The target is a HIT domain-containing protein from Actinomycetota, or possibly one domain of it: MDGFDRIWATWRQDYVSGETGEISRASQGKCVLCSVLDLRATHPEQLVHAGETAAVILNAYPYNTGHVMVLPYGHVATFDDLKEAERREMFDLVVRAIAAIESAYTPDGVNMGANLGKGAGAGIPDHLHVHVLPRWDGDTNFMTTVGGVRVLPESLDSTLERLRSAFA

The starting binder was an antibody Fv: VH: QVQLVQSGAEVKKPGASVKVSCKASGYTFSSHYIHWVRQAPGQGLEWMGETGYSESGLTYNEKFKGKATMTRDTSTSTAYMELSSLRSEDTAVYYCTIRLNSDNLGNYWGQGTLVTVSS VL: DIVMTQTPLSLSVTPGQPASISCRSSQSFSDPVDYRRIEWYLQKPGQSPKLLIYKLSNRASGVPDRFSGSGSGTGFTLKISRVEAEDVGVYYCFQNLDLAQTFGGGTKLEIK

Binder residues carry the prefix H: for the heavy chain or L: for the light, and target residues have none. Numbering is sequential along each chain. All structures and outcomes here were computed, so read every effect on binding as a prediction.

The site spanned helices and loops. CDR-H1 lay against Cys34, Asp38 and His75, and CDR-H2 against Glu52, Tyr73 and Gly74. H:Tyr33 and H:Glu50 met Lys83, CDR-H3 approached Asp126, and the light chain faced the acidic pair Asp80 and Asp81. Each step edited the template, meaning the best design so far, and was judged against it.

Step 1 put histidine in place of H:Ser31, threonine in place of H:Leu58 and glycine in place of L:Asp34, for a predicted gain in affinity. The serine in CDR-H1 had packed on Cys34 and made a backbone hydrogen bond with His75. Histidine kept this, reached Leu37 and Asp38, and hydrogen-bonded to Asp38 and the backbones of Cys34 and Tyr73. A ring that both packs and bonds seems the likeliest contributor, since the other positions had no steady target contact. All three edits entered the template.

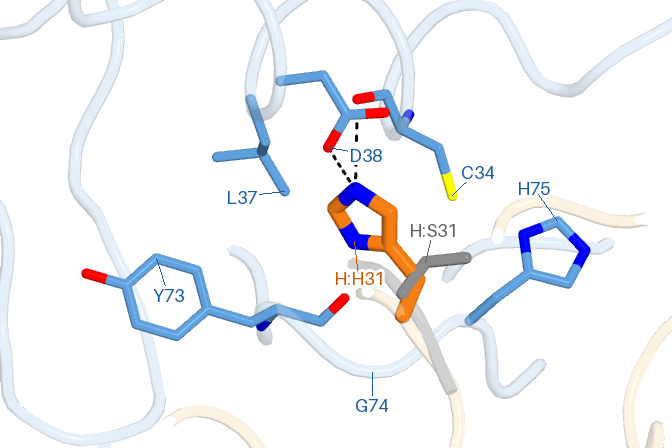
Histidine in place of H:Ser31 near Cys34, Leu37, Asp38, Tyr73 and His75, with the old side chain gray, the new one orange and target residues blue. Throughout, dashed lines are the polar contacts of just the one model drawn; the description keeps to bonds found in a majority of the models.

Step 2 tried threonine in place of H:Glu50 and tryptophan in place of L:Arg36, and the binder was predicted to bind much worse. The glutamate had formed a salt bridge with Lys83, and the arginine with Asp80. Neither neutral replacement could supply such a pairing, but the variant had no reliable pose in which to trace the damage. The template stood.

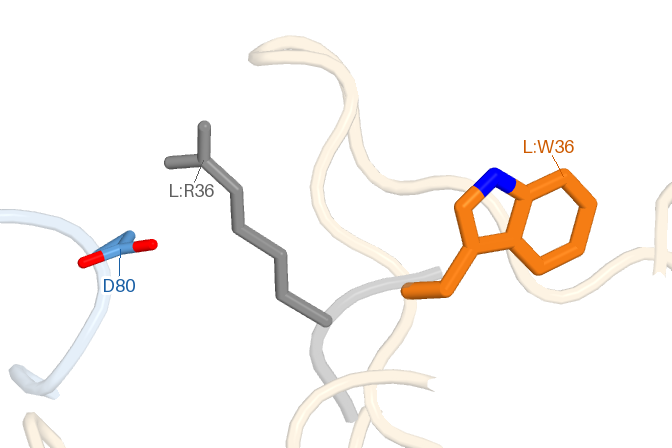
Tryptophan in place of L:Arg36 near Asp80, with the variant laid onto the earlier pose.

Step 3, with lysine in place of H:Asn101 and leucine in place of L:Val33, made the modeled binder stickier. The asparagine in CDR-H3 had only grazed Asp81, whereas lysine packed on both Val76 and Asp81. Its long chain and positive tip probably suited this mix of nonpolar and acidic neighbors. The leucine rested on Asp80, as valine had. Both edits were kept.

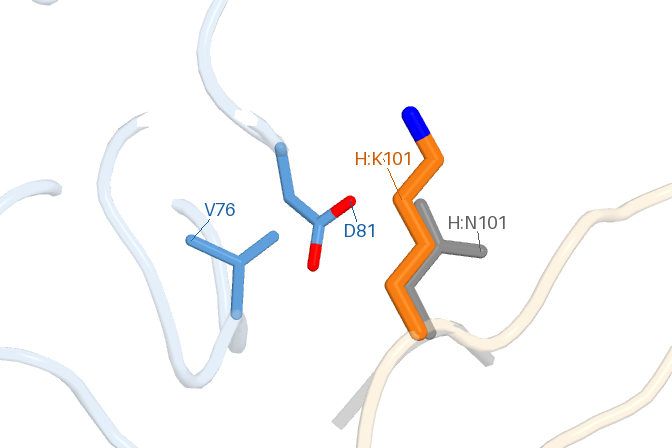
Lysine in place of H:Asn101, beside Val76 and Asp81.

Step 4 introduced leucine in place of H:Gly57, isoleucine in place of H:Asp103 and arginine in place of H:Leu105, and the variant was predicted to bind more tightly. The aspartate had hydrogen-bonded to His75 but sat close to the like-charged Asp126. Isoleucine removed that repulsion, packed on Pro125 and Asp126, and bonded to Asp126 through its backbone. The other positions had lacked steady contacts; now H:Leu57 packed on Glu52 and Thr53, and H:Arg105 formed a salt bridge with Asp81. Nearby, H:Lys101 gained a backbone bond with Ala77, while H:Ser102 lost one to Asp126. Any of the edits could have helped, and all were carried forward.

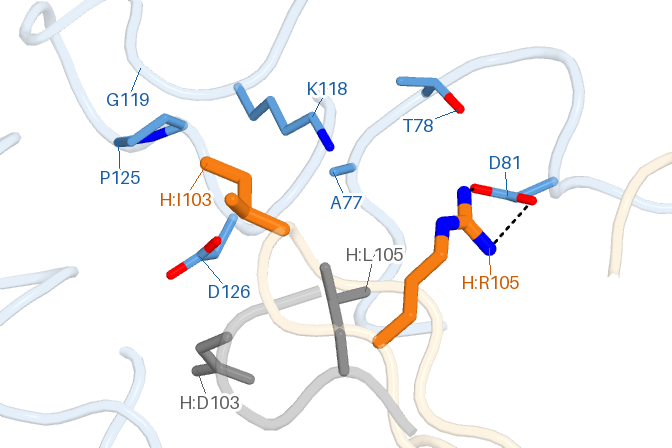
Isoleucine in place of H:Asp103 and arginine in place of H:Leu105 near Asp81, Pro125 and Asp126, with the old binder laid onto the new pose.

Step 5 used tyrosine in place of H:Ser30 and asparagine in place of L:Lys55, at a large loss in predicted affinity. The serine had by now only brushed Asp38, and tyrosine merely skimmed Asp38, Arg40 and Tyr73. The lysine in CDR-L2 had bridged to both Asp80 and Asp81, while asparagine held no steady contact. With the L:Arg36 salt bridge also gone, weaker pairing with the acidic patch is a reasonable explanation. Neither edit was kept.

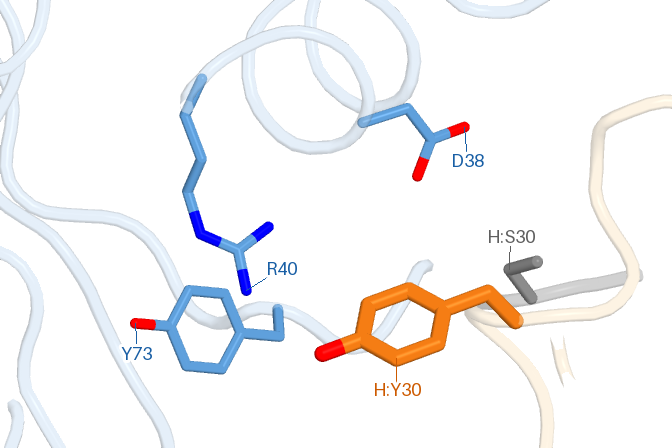
Tyrosine in place of H:Ser30, near Asp38, Arg40 and Tyr73.

In step 6, with asparagine in place of H:His31 and tyrosine in place of H:Lys101, the binder was expected to bind far worse. Asparagine retained Cys34 packing and the bond to Tyr73, but gave up Leu37, Asp38 and His75. Tyrosine still packed on Asp81, yet lost Val76 and the hydrogen bonds to Ala77 and Asp81. Both sites were stripped of contacts at once, so the blame cannot be divided. The template was unchanged.

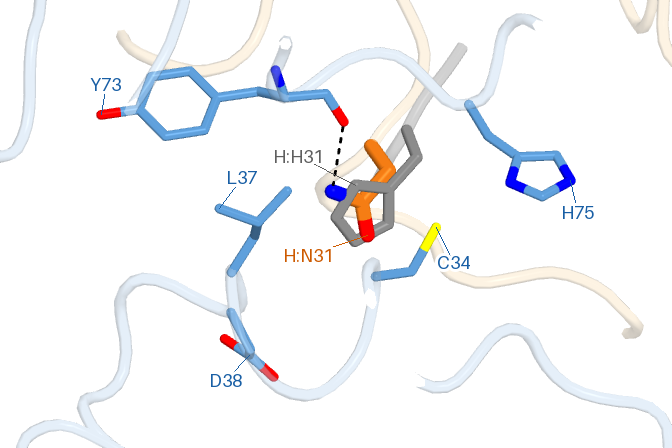
Asparagine in place of H:His31, with Cys34, Leu37, Asp38, Tyr73 and His75.

Step 7 set glycine in place of L:Leu97 and aspartate in place of L:Leu99, leaving the modeled binder about as sticky as before. Neither CDR-L3 leucine had steadily touched the target. Afterward, glycine just brushed Lys83 and aspartate stayed clear, so there was apparently little to gain or lose. The template kept its leucines.

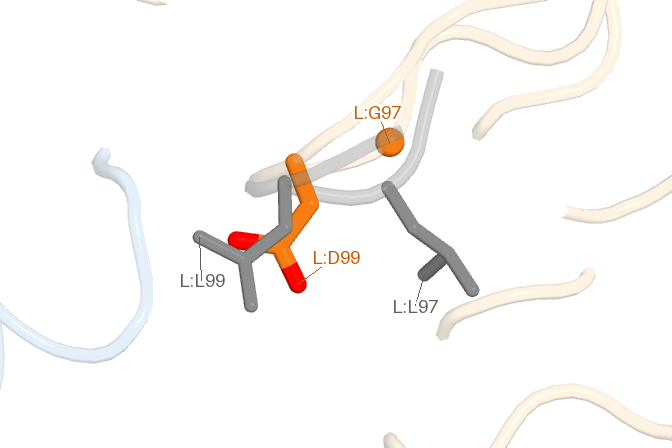
Glycine in place of L:Leu97 and aspartate in place of L:Leu99, with no target residue close enough to draw.

Step 8 placed phenylalanine in place of H:Tyr33 and lysine in place of H:Arg105, and the variant was predicted to bind less tightly. Phenylalanine still packed on Lys83 but, lacking the hydroxyl, lost the hydrogen bond to Glu86. Lysine kept the charge but not the salt bridge with Asp81, perhaps because its reach is shorter than arginine's. Even conservative edits can remove the very group that makes a contact. Both were dropped.

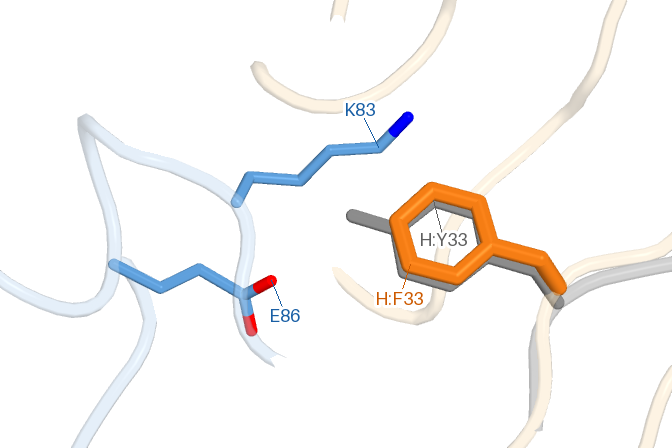
Phenylalanine in place of H:Tyr33, beside Lys83 and Glu86.

Step 9 tested proline in place of H:Ser102 and leucine in place of L:Arg37, and predicted affinity fell steeply. The serine had packed on Asp126. The arginine had hydrogen-bonded to the backbones of Asp80 and Leu82, despite lying near the like-charged Arg87. Leucine's side chain cannot make such bonds, and proline may have distorted CDR-H3, but no dependable pose emerged to check either idea. The template stood.

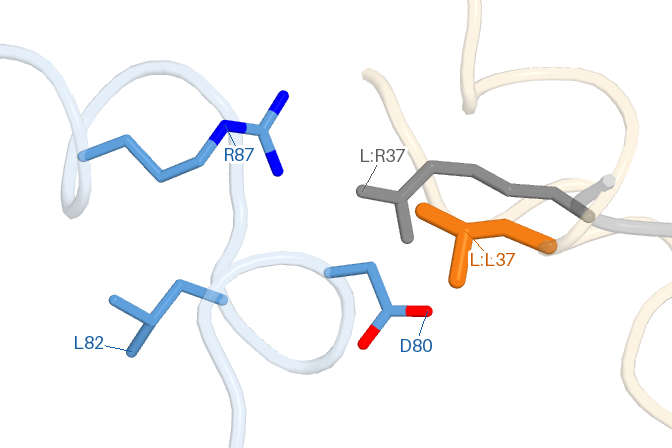
Leucine in place of L:Arg37, near Asp80, Leu82 and Arg87.

With serine in place of H:Thr28 and lysine in place of L:Arg36 in step 10, the binder was expected to bind about the same. Packing on Cys34 faded to a light touch and the salt bridge with Asp80 disappeared, while H:Ser56 gained a hydrogen bond to Glu52. Either the lost contacts mattered little or the new one offset them. The edits were not adopted.

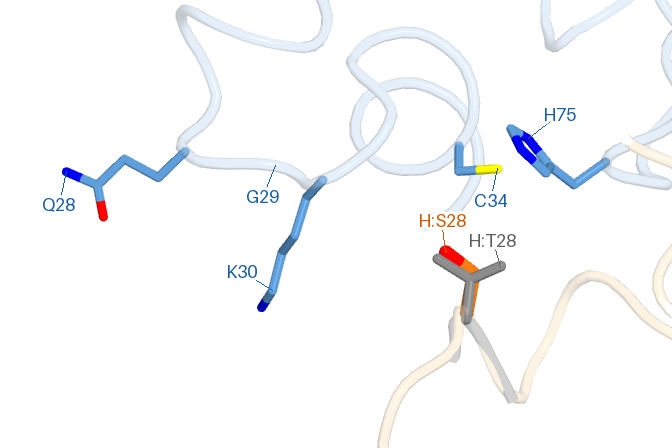
Serine in place of H:Thr28, near Gly29, Lys30 and Cys34.

Step 11, arginine in place of H:Tyr53 and tyrosine in place of L:Asp31, left the modeled binder far less sticky. The CDR-H2 tyrosine had packed on Tyr73 and Gly74 and hydrogen-bonded to Glu86, whereas L:Asp31 had no steady contact. Losing the aromatic ring is therefore the natural suspect, though the variant's pose was too uncertain to confirm it. Neither edit went forward.

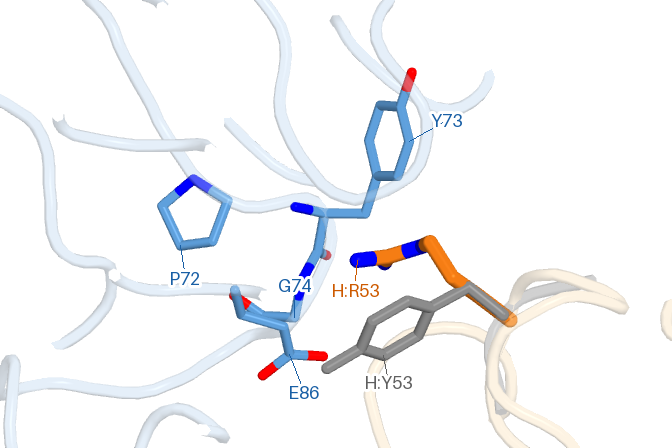
Arginine in place of H:Tyr53 near Tyr73, Gly74 and Glu86, with the variant laid onto the earlier pose.

Step 12 combined aspartate in place of H:Leu57, leucine in place of L:Asp31 and lysine in place of L:Arg36, and weaker binding was expected. H:Leu57 had packed on Glu52 and Thr53; aspartate only grazed Thr53, and an acid is probably a poor neighbor for Glu52. L:Leu31 stayed off the target, and this time L:Lys36 preserved the salt bridge with Asp80, which points toward the heavy-chain edit. The template was retained.

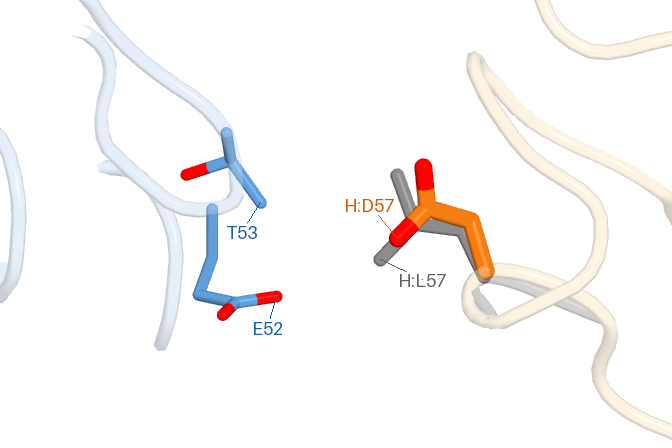
Aspartate in place of H:Leu57, beside Glu52 and Thr53.

Step 13 put leucine in place of H:Ile103 and valine in place of L:Tyr35, and predicted affinity rose. Leucine kept Pro125 and the backbone bond to Asp126, but traded packing on Asp126 for Ala77, arguably a better partner for a nonpolar side chain. Valine brushed Asp80, where tyrosine had made no steady contact. The light chain also shifted its contacts: L:Leu33 packed on Arg87 and L:Asp98 formed a salt bridge with Lys83, while L:Arg36 lost its bridge and L:Arg37 its bond to Leu82. Both edits joined the template, with the credit unresolved.

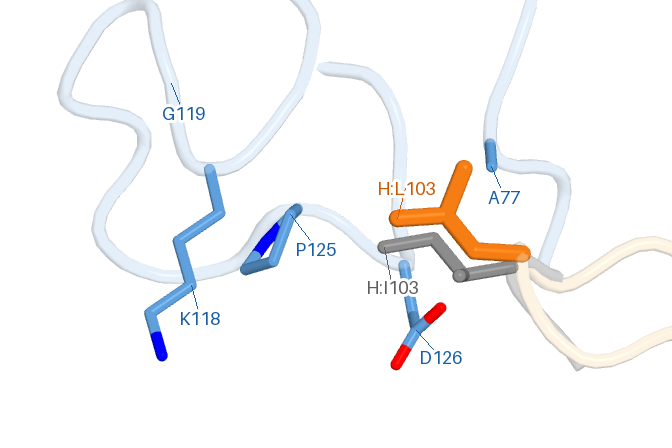
Leucine in place of H:Ile103, near Ala77, Pro125 and Asp126.

In step 14, with asparagine in place of H:Thr28, threonine in place of H:His31 and glutamine in place of L:Pro32, the binder was predicted to bind worse. H:Thr28 had packed on Gly29 and Cys34, but asparagine only skimmed Cys34. H:Thr31 lay against Cys34, Gly74 and His75, but no longer reached Leu37 or Asp38 and kept only the backbone bond with His75. Glutamine packed and hydrogen-bonded on Glu84, which proline had just brushed, yet this apparently could not repay the CDR-H1 losses. All three were discarded.

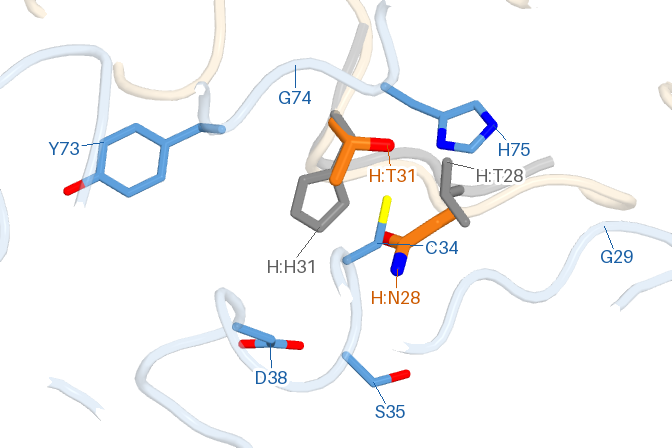
Threonine in place of H:His31 and asparagine in place of H:Thr28, near Gly29, Cys34, Asp38 and His75.

Step 15, leucine in place of H:Ser30 and lysine in place of H:Ser102, made the modeled binder less sticky. Leucine packed on Asp38, which serine had hardly touched, and lysine packed on Asp126 as serine had, without forming a salt bridge. H:Thr28 lost its packing on Cys34, but the contacts do not clearly explain the decline. The serines stayed.

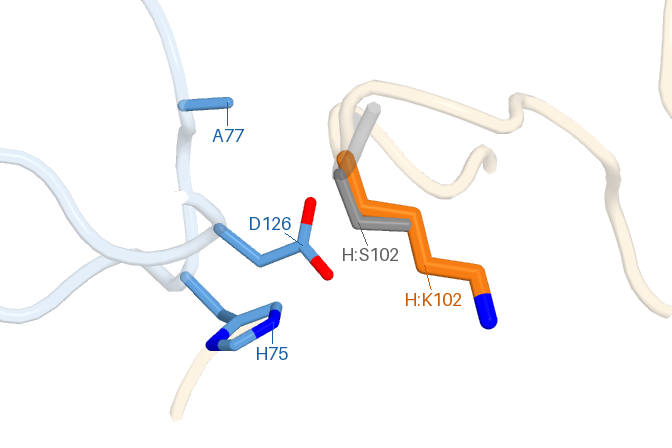
Lysine in place of H:Ser102, near His75, Ala77 and Asp126.

Step 16 brought arginine in place of H:Asn104, arginine in place of L:Lys55 and glutamate in place of L:Asp98, and the variant was predicted to bind less tightly. H:Arg104 only grazed Asp126, like its predecessor. L:Arg55 kept the bridges to Asp80 and Asp81, adding packing on Asp80 and a hydrogen bond to Thr78. The longer L:Glu98, however, lost the salt bridge with Lys83 and brought its charge close to Glu84, which may have outweighed those additions. The template stood.

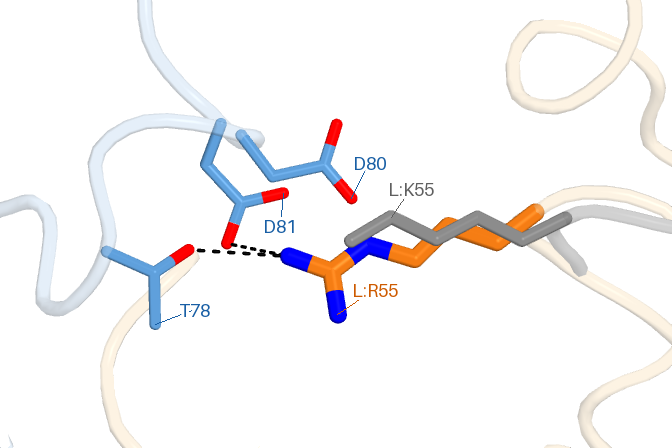
Arginine in place of L:Lys55, beside Thr78, Asp80 and Asp81.

Step 17 tried arginine in place of H:Ser30, aspartate in place of H:Tyr33 and glutamine in place of H:Lys101, for a large predicted loss. Arginine gained a salt bridge with Asp38 but approached the like-charged Arg40. Aspartate paired with Lys83 at the expense of tyrosine's packing and its bond to Glu86, and L:Asp98 lost its own bridge to Lys83. Glutamine kept most of lysine's contacts but lacked its charge and its bond to the Asp81 backbone. The new salt bridges seem not to have covered these costs, and the edits were rejected.

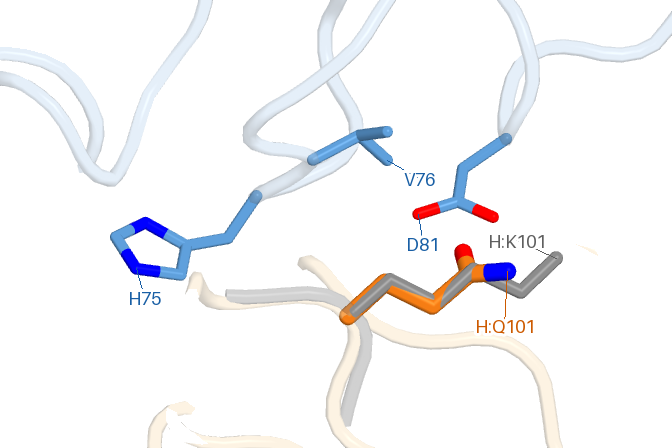
Glutamine in place of H:Lys101, near His75, Val76 and Asp81.

The best design was the template from step 13, carrying the edits of steps 1, 3, 4 and 13. It was predicted to bind far better than the starting Fv, with moderate confidence in the modeled interface: VH: QVQLVQSGAEVKKPGASVKVSCKASGYTFSHHYIHWVRQAPGQGLEWMGETGYSESLTTYNEKFKGKATMTRDTSTSTAYMELSSLRSEDTAVYYCTIRLKSLNRGNYWGQGTLVTVSS VL: DIVMTQTPLSLSVTPGQPASISCRSSQSFSDPLGVRRIEWYLQKPGQSPKLLIYKLSNRASGVPDRFSGSGSGTGFTLKISRVEAEDVGVYYCFQNLDLAQTFGGGTKLEIK

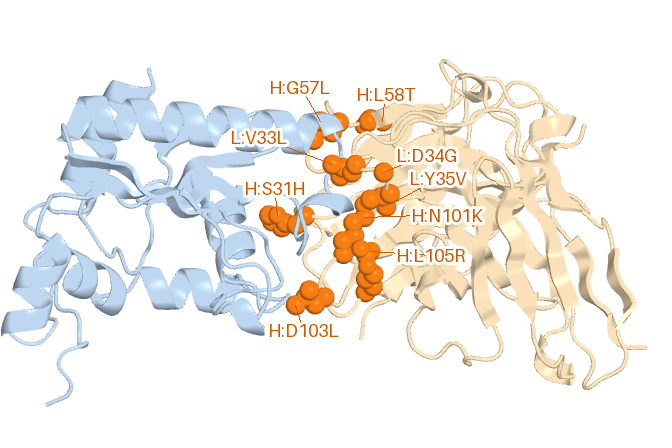
The whole final complex, with the target pale blue, the binder pale orange and side chains that differ from the start as orange spheres.

Bearing in mind that edits always came in groups, the predictions favor a binder that meets Asp80 and Asp81 with positive side chains, namely H:Lys101, H:Arg105 and L:Lys55, with L:Arg37 bonding to the backbone there. Lys83 is best met by H:Glu50, the short acid L:Asp98 and the ring of H:Tyr33, whose hydroxyl reaches Glu86. H:His31 supplies packing and hydrogen bonds around Cys34, Leu37 and Asp38, and H:Tyr53 lays a ring on Tyr73 and Gly74. Leucines suit H:103, against Ala77 and Pro125, and H:57, against Thr53.

The predictions disfavor acids close to Asp126, Glu52 or Glu84, smaller side chains at H:31, and the loss of either tyrosine or of positive charge facing Asp81. Variants that enlarged H:Ser30 or H:Ser102 were all predicted to fare worse, while L:97, L:99 and the L:Arg36 salt bridge appeared to matter less. A new salt bridge was no guarantee of a predicted gain when it came at the cost of existing packing and hydrogen bonds.